Engineer: A histidine, the only aromatic side chain at this site, sits on a helix beside a strand edge. It belongs to our target, a YbaB/EbfC family nucleoid-associated protein from Actinomadura.

The target sequence is: MLETERAVTDYVNQLSNLGNEQRLIRITQKIRPGLGTIEVDGDGRLLHVSLDRDALMTSDRKALGRRILEALAAARTEASAHYKQEAARITRRNRV

The starting nanobody, numbered sequentially along its chain, is: QVQLQESGGGLVQAGGSLRLSCAASEHTDSIRTMGWFRQAPGKEREFVAAINLSSDTTYYADSVKGRFTISRDNAKRTQYLQMSSLKPEDTAVYYCAASPRGFVSLSSSGYDYWGQGTQVTVSS

Analyst: Every structure and binding effect here comes from computation, not measurement. In the starting model, the nanobody's CDR3 makes backbone hydrogen bonds with target L24 and R26, and packs against that histidine, H82. CDR2 meets the strand around target T28.

Engineer: The first round swaps F103L and S105I in CDR3. F103 packs on target I25 and H82, while S105 grazes target L24 and I25. True or false: the variant binds less tightly than the starting design, our reference.

Analyst: True, it is predicted to bind far less tightly. Both new residues keep the same neighbours, but binder S107 loses its hydrogen bond to target E21. Leucine may fit less well than a flat ring, or the bulkier isoleucine may shift the loop; the pair can't be separated.

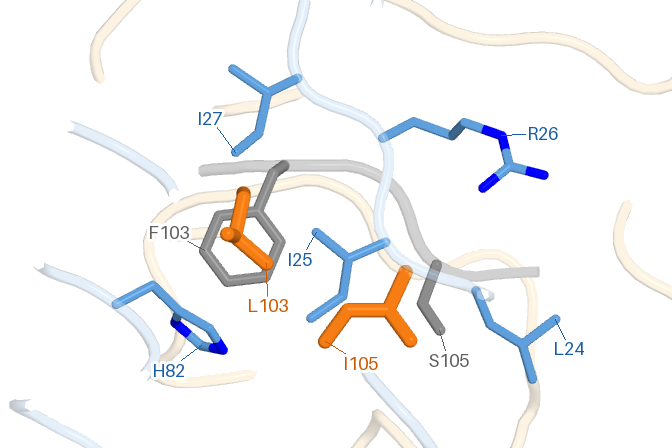
F103L and S105I near target L24, I25 and H82, with old side chains gray, new ones orange and target residues blue. The close-ups each come from a single predicted structure, whose polar contacts are dashed; the text follows the consensus of the predictions, so the two can differ.

Engineer: In CDR3, R101 brushes target H82. L106 packs on target L24 and R26, and its backbone bonds to L24. What's the verdict on R101Y with L106W?

Analyst: Unfavourable, with much weaker predicted binding. The model finds no reliable pose. Tryptophan may be too large for the leucine's place, though the tyrosine could contribute.

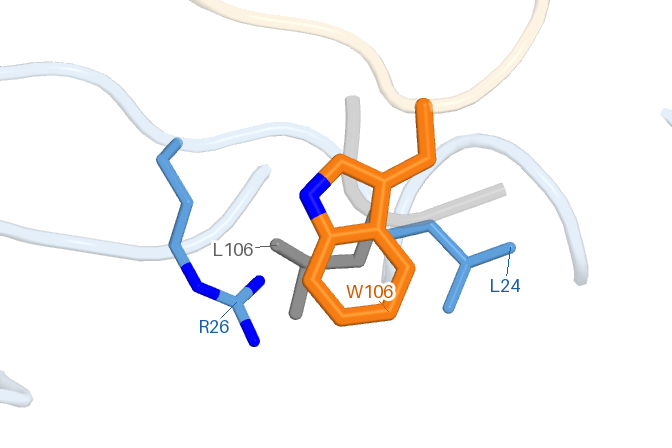
L106W beside target L24 and R26.

Engineer: Take L106 again, with S107, which hydrogen-bonds to target E21 and rests on L24. Is L106A with S107T deleterious?

Analyst: Yes, severely so in the prediction, and again the pose is uncertain. Alanine removes most of the leucine's nonpolar surface, and threonine adds a branch beside it. Either could unseat the loop.

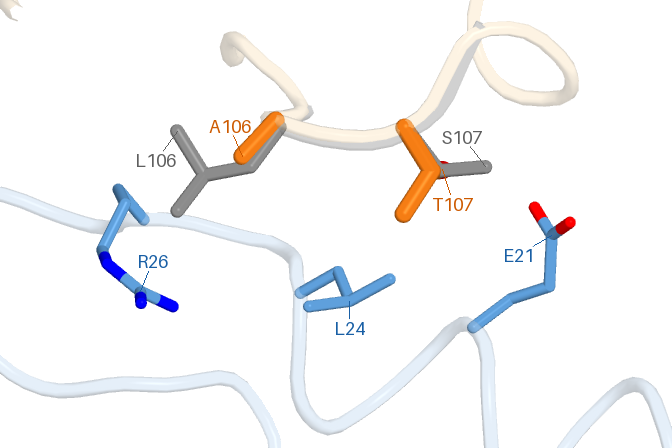
L106A and S107T, laid onto the reference pose, with target E21, L24 and R26.

Engineer: Is L106S alone bad news for binding, given the leucine's packing on target L24 and R26?

Analyst: Yes, the prediction is very bad news, with no dependable pose. This swap isolates the position. Serine could still make the backbone bond, so the leucine's hydrophobic side chain is probably what holds the loop in place.

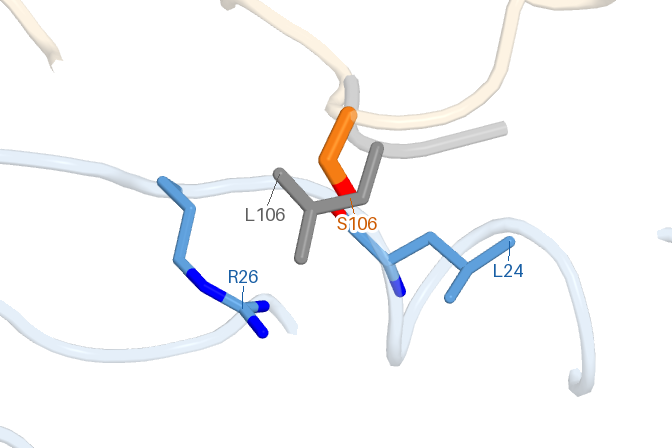
L106S beside target L24 and R26.

Engineer: CDR3's V104 makes a backbone-to-backbone hydrogen bond with target R26. True or false: V104I makes the nanobody a weaker binder.

Analyst: False; predicted binding barely shifts, so the reference stands. Isoleucine keeps that bond. Both residues are beta-branched and suit an extended backbone, which may be what matters here.

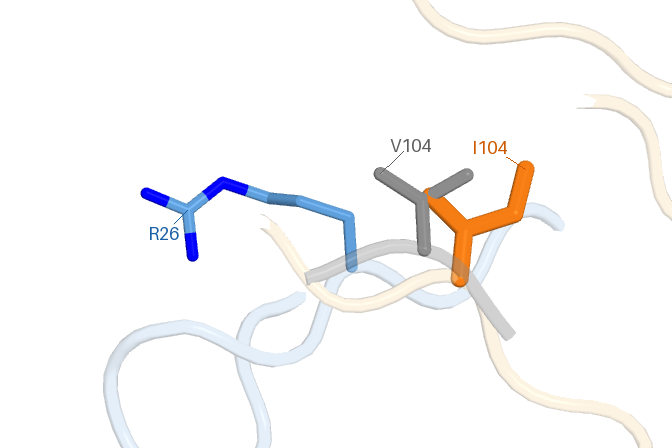
V104I beside target R26.

Engineer: T33 in CDR1 has no steady contact with the target. Does T33N weaken binding?

Analyst: No, modelled binding is essentially unchanged. Asparagine finds no partner either, and we keep threonine.

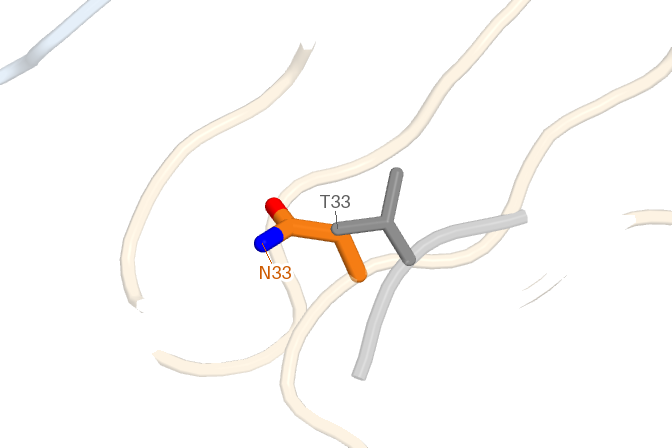
T33N, with no target residue close enough to draw.

Engineer: Now L106I with G110R in CDR3. The leucine sits against target L24 and R26, and the glycine only skims E21. True or false: this variant binds less tightly than the reference.

Analyst: True, it is predicted to bind less tightly. I106 keeps the leucine's contacts and R110 forms a salt bridge with target E21, but binder S107 loses its bond to that glutamate. Arginine may displace the serine, or isoleucine's earlier branching may fit poorly. A new salt bridge doesn't guarantee a gain.

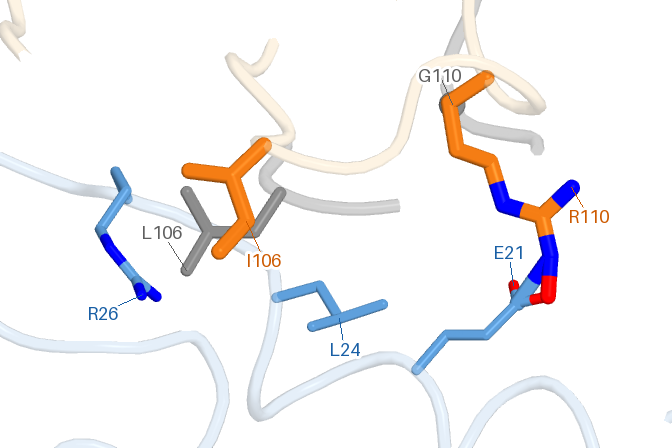
L106I and G110R with target E21, L24 and R26.

Engineer: S55 in CDR2 makes no lasting target contact. What's the verdict on S55T?

Analyst: Favourable: predicted binding improves, and this becomes the reference. T55 packs on target T28. Threonine keeps the hydroxyl and adds a methyl group, which plausibly supplies the extra contact.

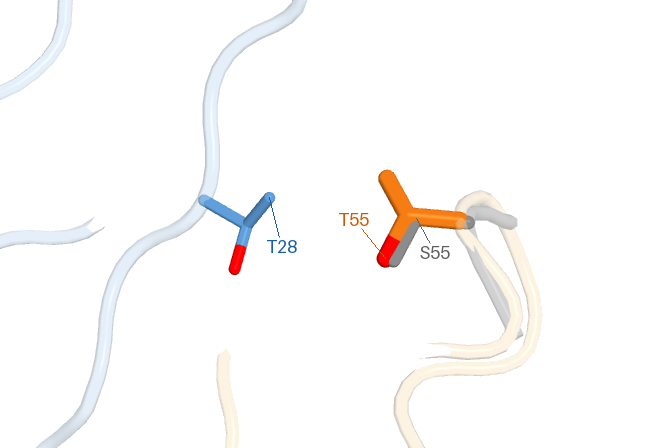
S55T beside target T28, with the old binder laid onto the new pose.

Engineer: CDR2's Y59 packs on target R26 and E39 and hydrogen-bonds to T28, while CDR3's R101 just reaches H82. Is Y59E with R101K deleterious?

Analyst: No, it is predicted to be advantageous, and both swaps join the reference. K101 packs on target H82, and binder T57 gains a hydrogen bond and packing with T28. E59 lies against target R26, whose positive charge may offset repulsion from nearby E39. Neither swap can take sole credit.

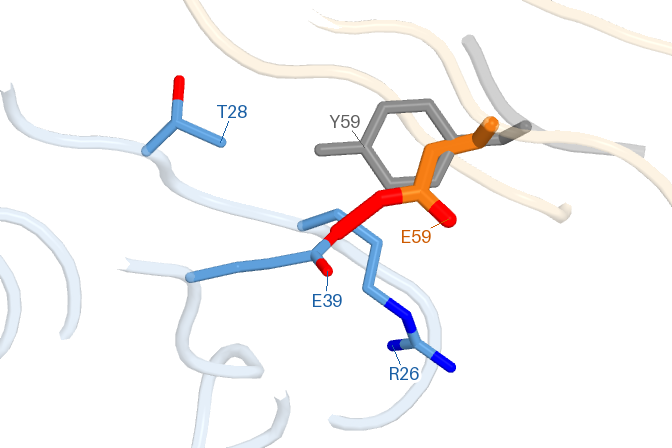
Y59E with target R26, T28 and E39.

Engineer: T55 now packs on and hydrogen-bonds to target T28, and E59 lies against R26, near E39. Is T55G with E59Y bad news?

Analyst: Yes, computed binding weakens, so the reference stays. Tyrosine recovers its original contacts, but G55 has no steady contact and binder T57 loses its bond to target T28. Thinner support around T28 is a plausible cause, and either swap could contribute.

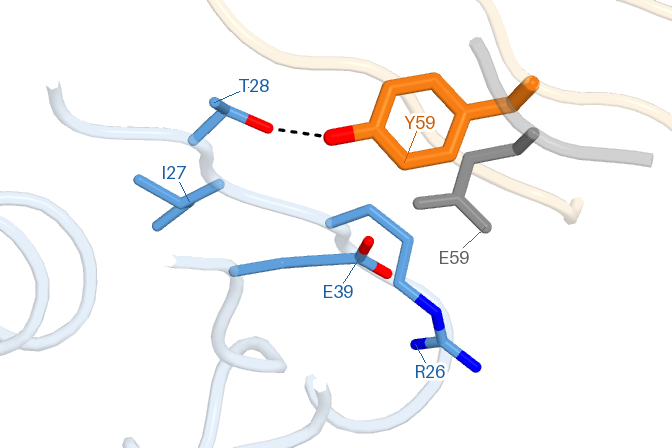
E59Y with target R26, T28 and E39.

Engineer: CDR2's S54 grazes target K30, and CDR3's S109 hydrogen-bonds to E21. True or false: S54R with S109K makes a weaker binder.

Analyst: False, it becomes a stronger one in the prediction, and both swaps are carried forward. R54 hydrogen-bonds to the backbone of target T28 and forms a salt bridge with E78. K109 trades the hydrogen bond for packing on E21. Long, positive side chains probably suit these acidic spots, though their separate shares are unknown.

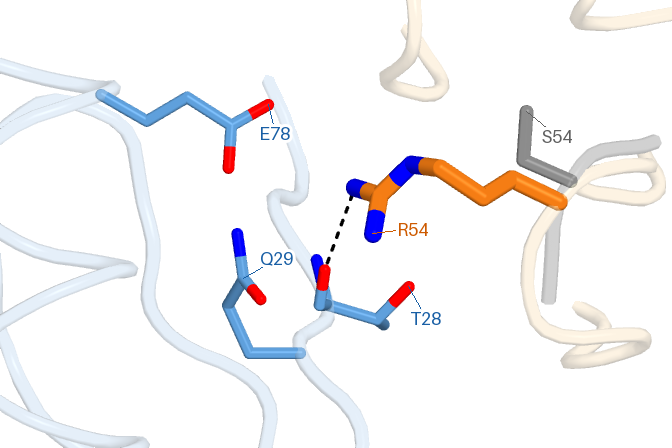
S54R with target T28, Q29 and E78.

Engineer: In CDR3, P100 has no steady target contact and G102 is just within reach of E78. Does P100R with G102S weaken binding?

Analyst: No, predicted binding is about the same, and neither is kept. R100 finds no partner. S102 hydrogen-bonds to target E78 while binder R54 loses its salt bridge there, so gain and loss may cancel.

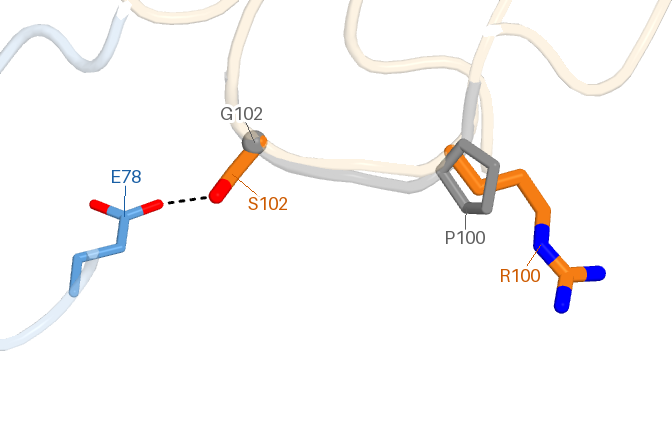
G102S and P100R, with target E78.

Engineer: R32 in CDR1 holds no contact with the target. True or false: the R32K variant binds less tightly than the reference.

Analyst: False; modelled binding is roughly equal. Lysine preserves the charge and likewise stays clear of the target. Arginine remains.

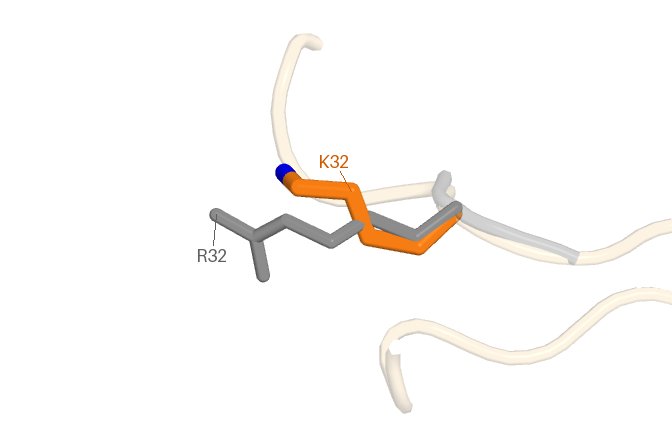
R32K, with no target residue near enough to show.

Engineer: What's the verdict on R32K together with M34S, at another CDR1 position off the interface?

Analyst: Neutral. Predicted binding holds level, and so the reference stands. Neither new residue engages the target. Methionine here usually packs inside the nanobody, so this doesn't establish that serine is harmless to folding.

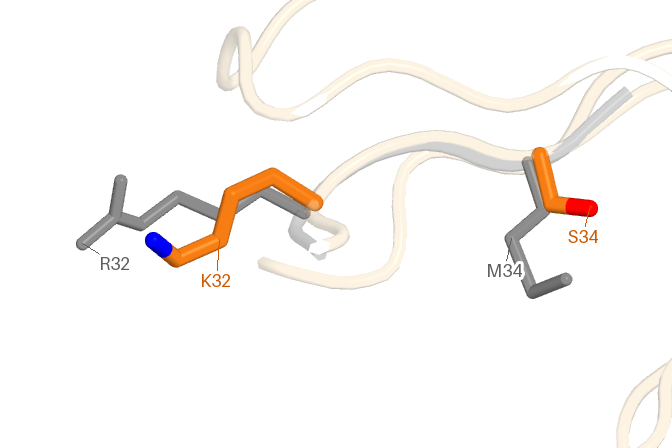
R32K and M34S, with no target residue in drawing range.

Engineer: L53 in CDR2 has no regular contact with the target. Is L53S deleterious?

Analyst: No, it is computed to be neutral and isn't adopted. Serine makes no steady contact either, which suggests that this leucine, unlike L106, does little for the interface.

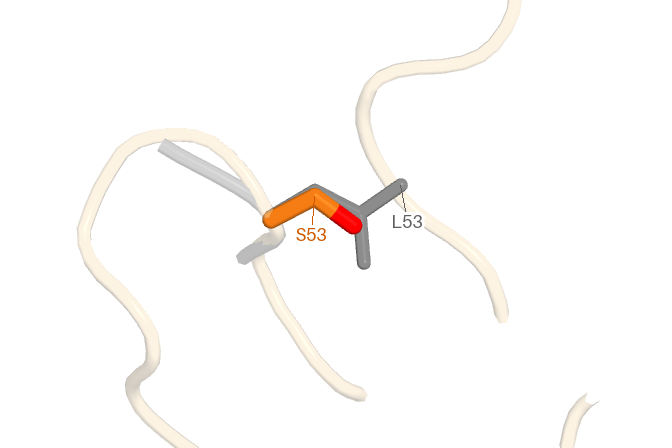
L53S, with no target residue close enough to appear.

Engineer: R32 is away from the target and G102 skims E78. Is R32K with G102S bad news?

Analyst: No, the prediction is neither good nor bad, leaving the reference in place. K32 stays out of contact. S102 again bonds to target E78, this time without costing R54 its salt bridge, so that hydrogen bond seems to add little.

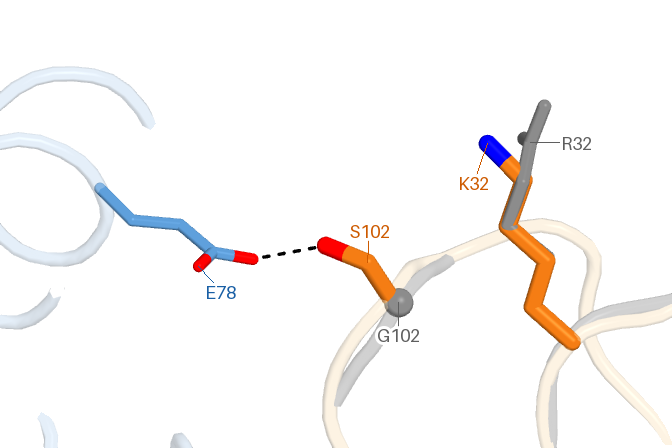
G102S and R32K, with target E78.

Engineer: L53 lacks a target partner, and G102 is at the fringe of E78. True or false: L53S with G102S makes a weaker binder.

Analyst: False; expected binding hardly moves, and both are left out. S53 makes no steady contact and S102 only grazes target E78, so its hydrogen bond isn't dependable. Binder T55 picks up packing on target Q29, without evident benefit.

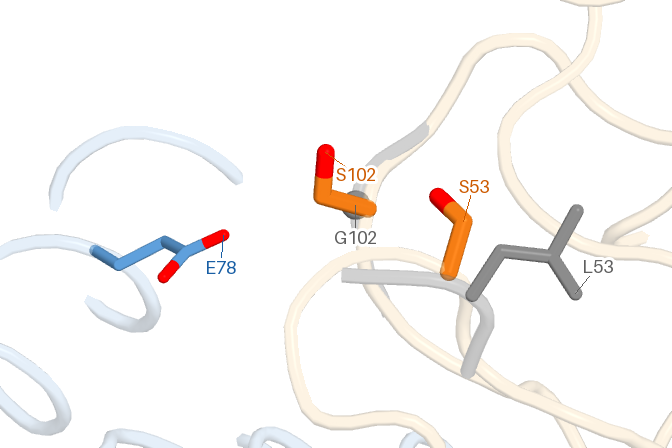
G102S and L53S, with target E78.

Engineer: L106 still packs on target L24 and R26, with its backbone bonded to L24. Does L106V weaken binding?

Analyst: Yes, predicted binding is weaker, so leucine stays. Valine keeps the backbone bond and the packing on target L24 but no longer reaches R26. Together with the other swaps here, that suggests leucine's length and shape both matter.

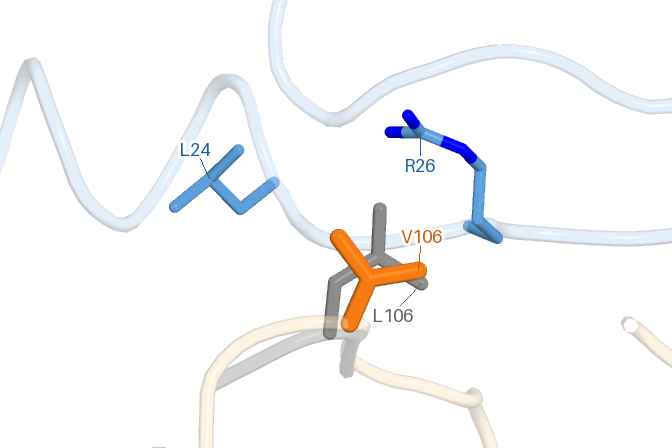
L106V beside target L24 and R26.

Engineer: S30 in CDR1 has no consistent target contact. True or false: the S30D variant binds less tightly than the reference.

Analyst: False; the two are predicted to bind about equally, and serine stays. Aspartate finds no partner, so its charge is probably too distant to matter.

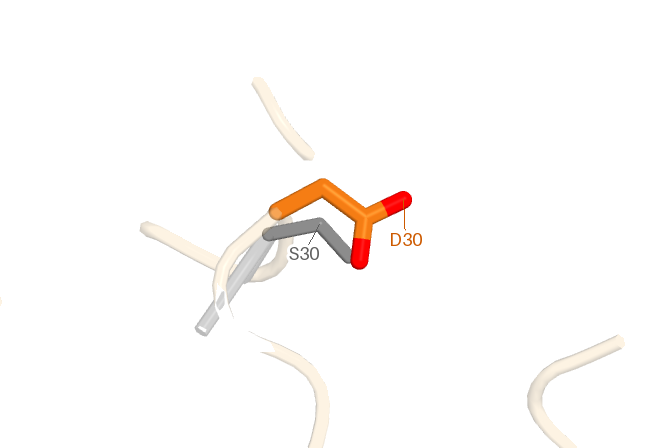
S30D, with no target residue near enough to draw.

Engineer: Which design comes out best overall?

Analyst: The one carrying S54R, T55 from S55T, Y59E, R101K and S109K. It is predicted to bind far better than the start, with a confidently modelled interface.

Its sequence is: QVQLQESGGGLVQAGGSLRLSCAASEHTDSIRTMGWFRQAPGKEREFVAAINLRTDTTEYADSVKGRFTISRDNAKRTQYLQMSSLKPEDTAVYYCAASPKGFVSLSSKGYDYWGQGTQVTVSS

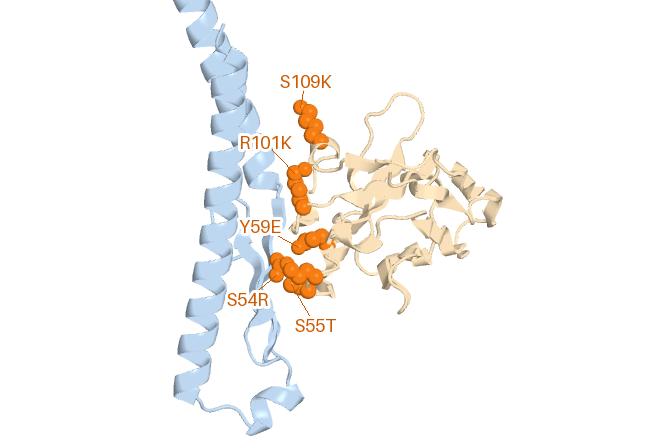
The whole final complex, target pale blue and binder pale orange, with side chains that differ from the start as orange spheres.

Engineer: So what does this target want from a binder?

Analyst: The predictions favor a CDR3 laid along the strand edge, with backbone bonds from binder V104 to target R26 and from binder L106 to target L24. Position 104 accepts valine or isoleucine. Position 106 is best served by leucine, which covers both L24 and R26. Beside them, binder F103 packs on target I25, I27 and H82, and binder S107 bonds to target E21.

In CDR2, they favor polar side chains gathered around target T28. Binder N52, T55 and T57 all hydrogen-bond to it, and threonine at 55 does better than serine. They also favor two pairs, each judged only together: E59 on target R26 with K101 on H82, and R54 reaching target E78 with K109 on E21.

Avoid shrinking L106 or making it polar, and be wary of bulkier or differently branched replacements. Variants that lose the bond from S107 to E21, or strip contacts from T28, also fare worse in the models. The swaps tried in CDR1 and at 53, 100 and 102 offer no predicted gain.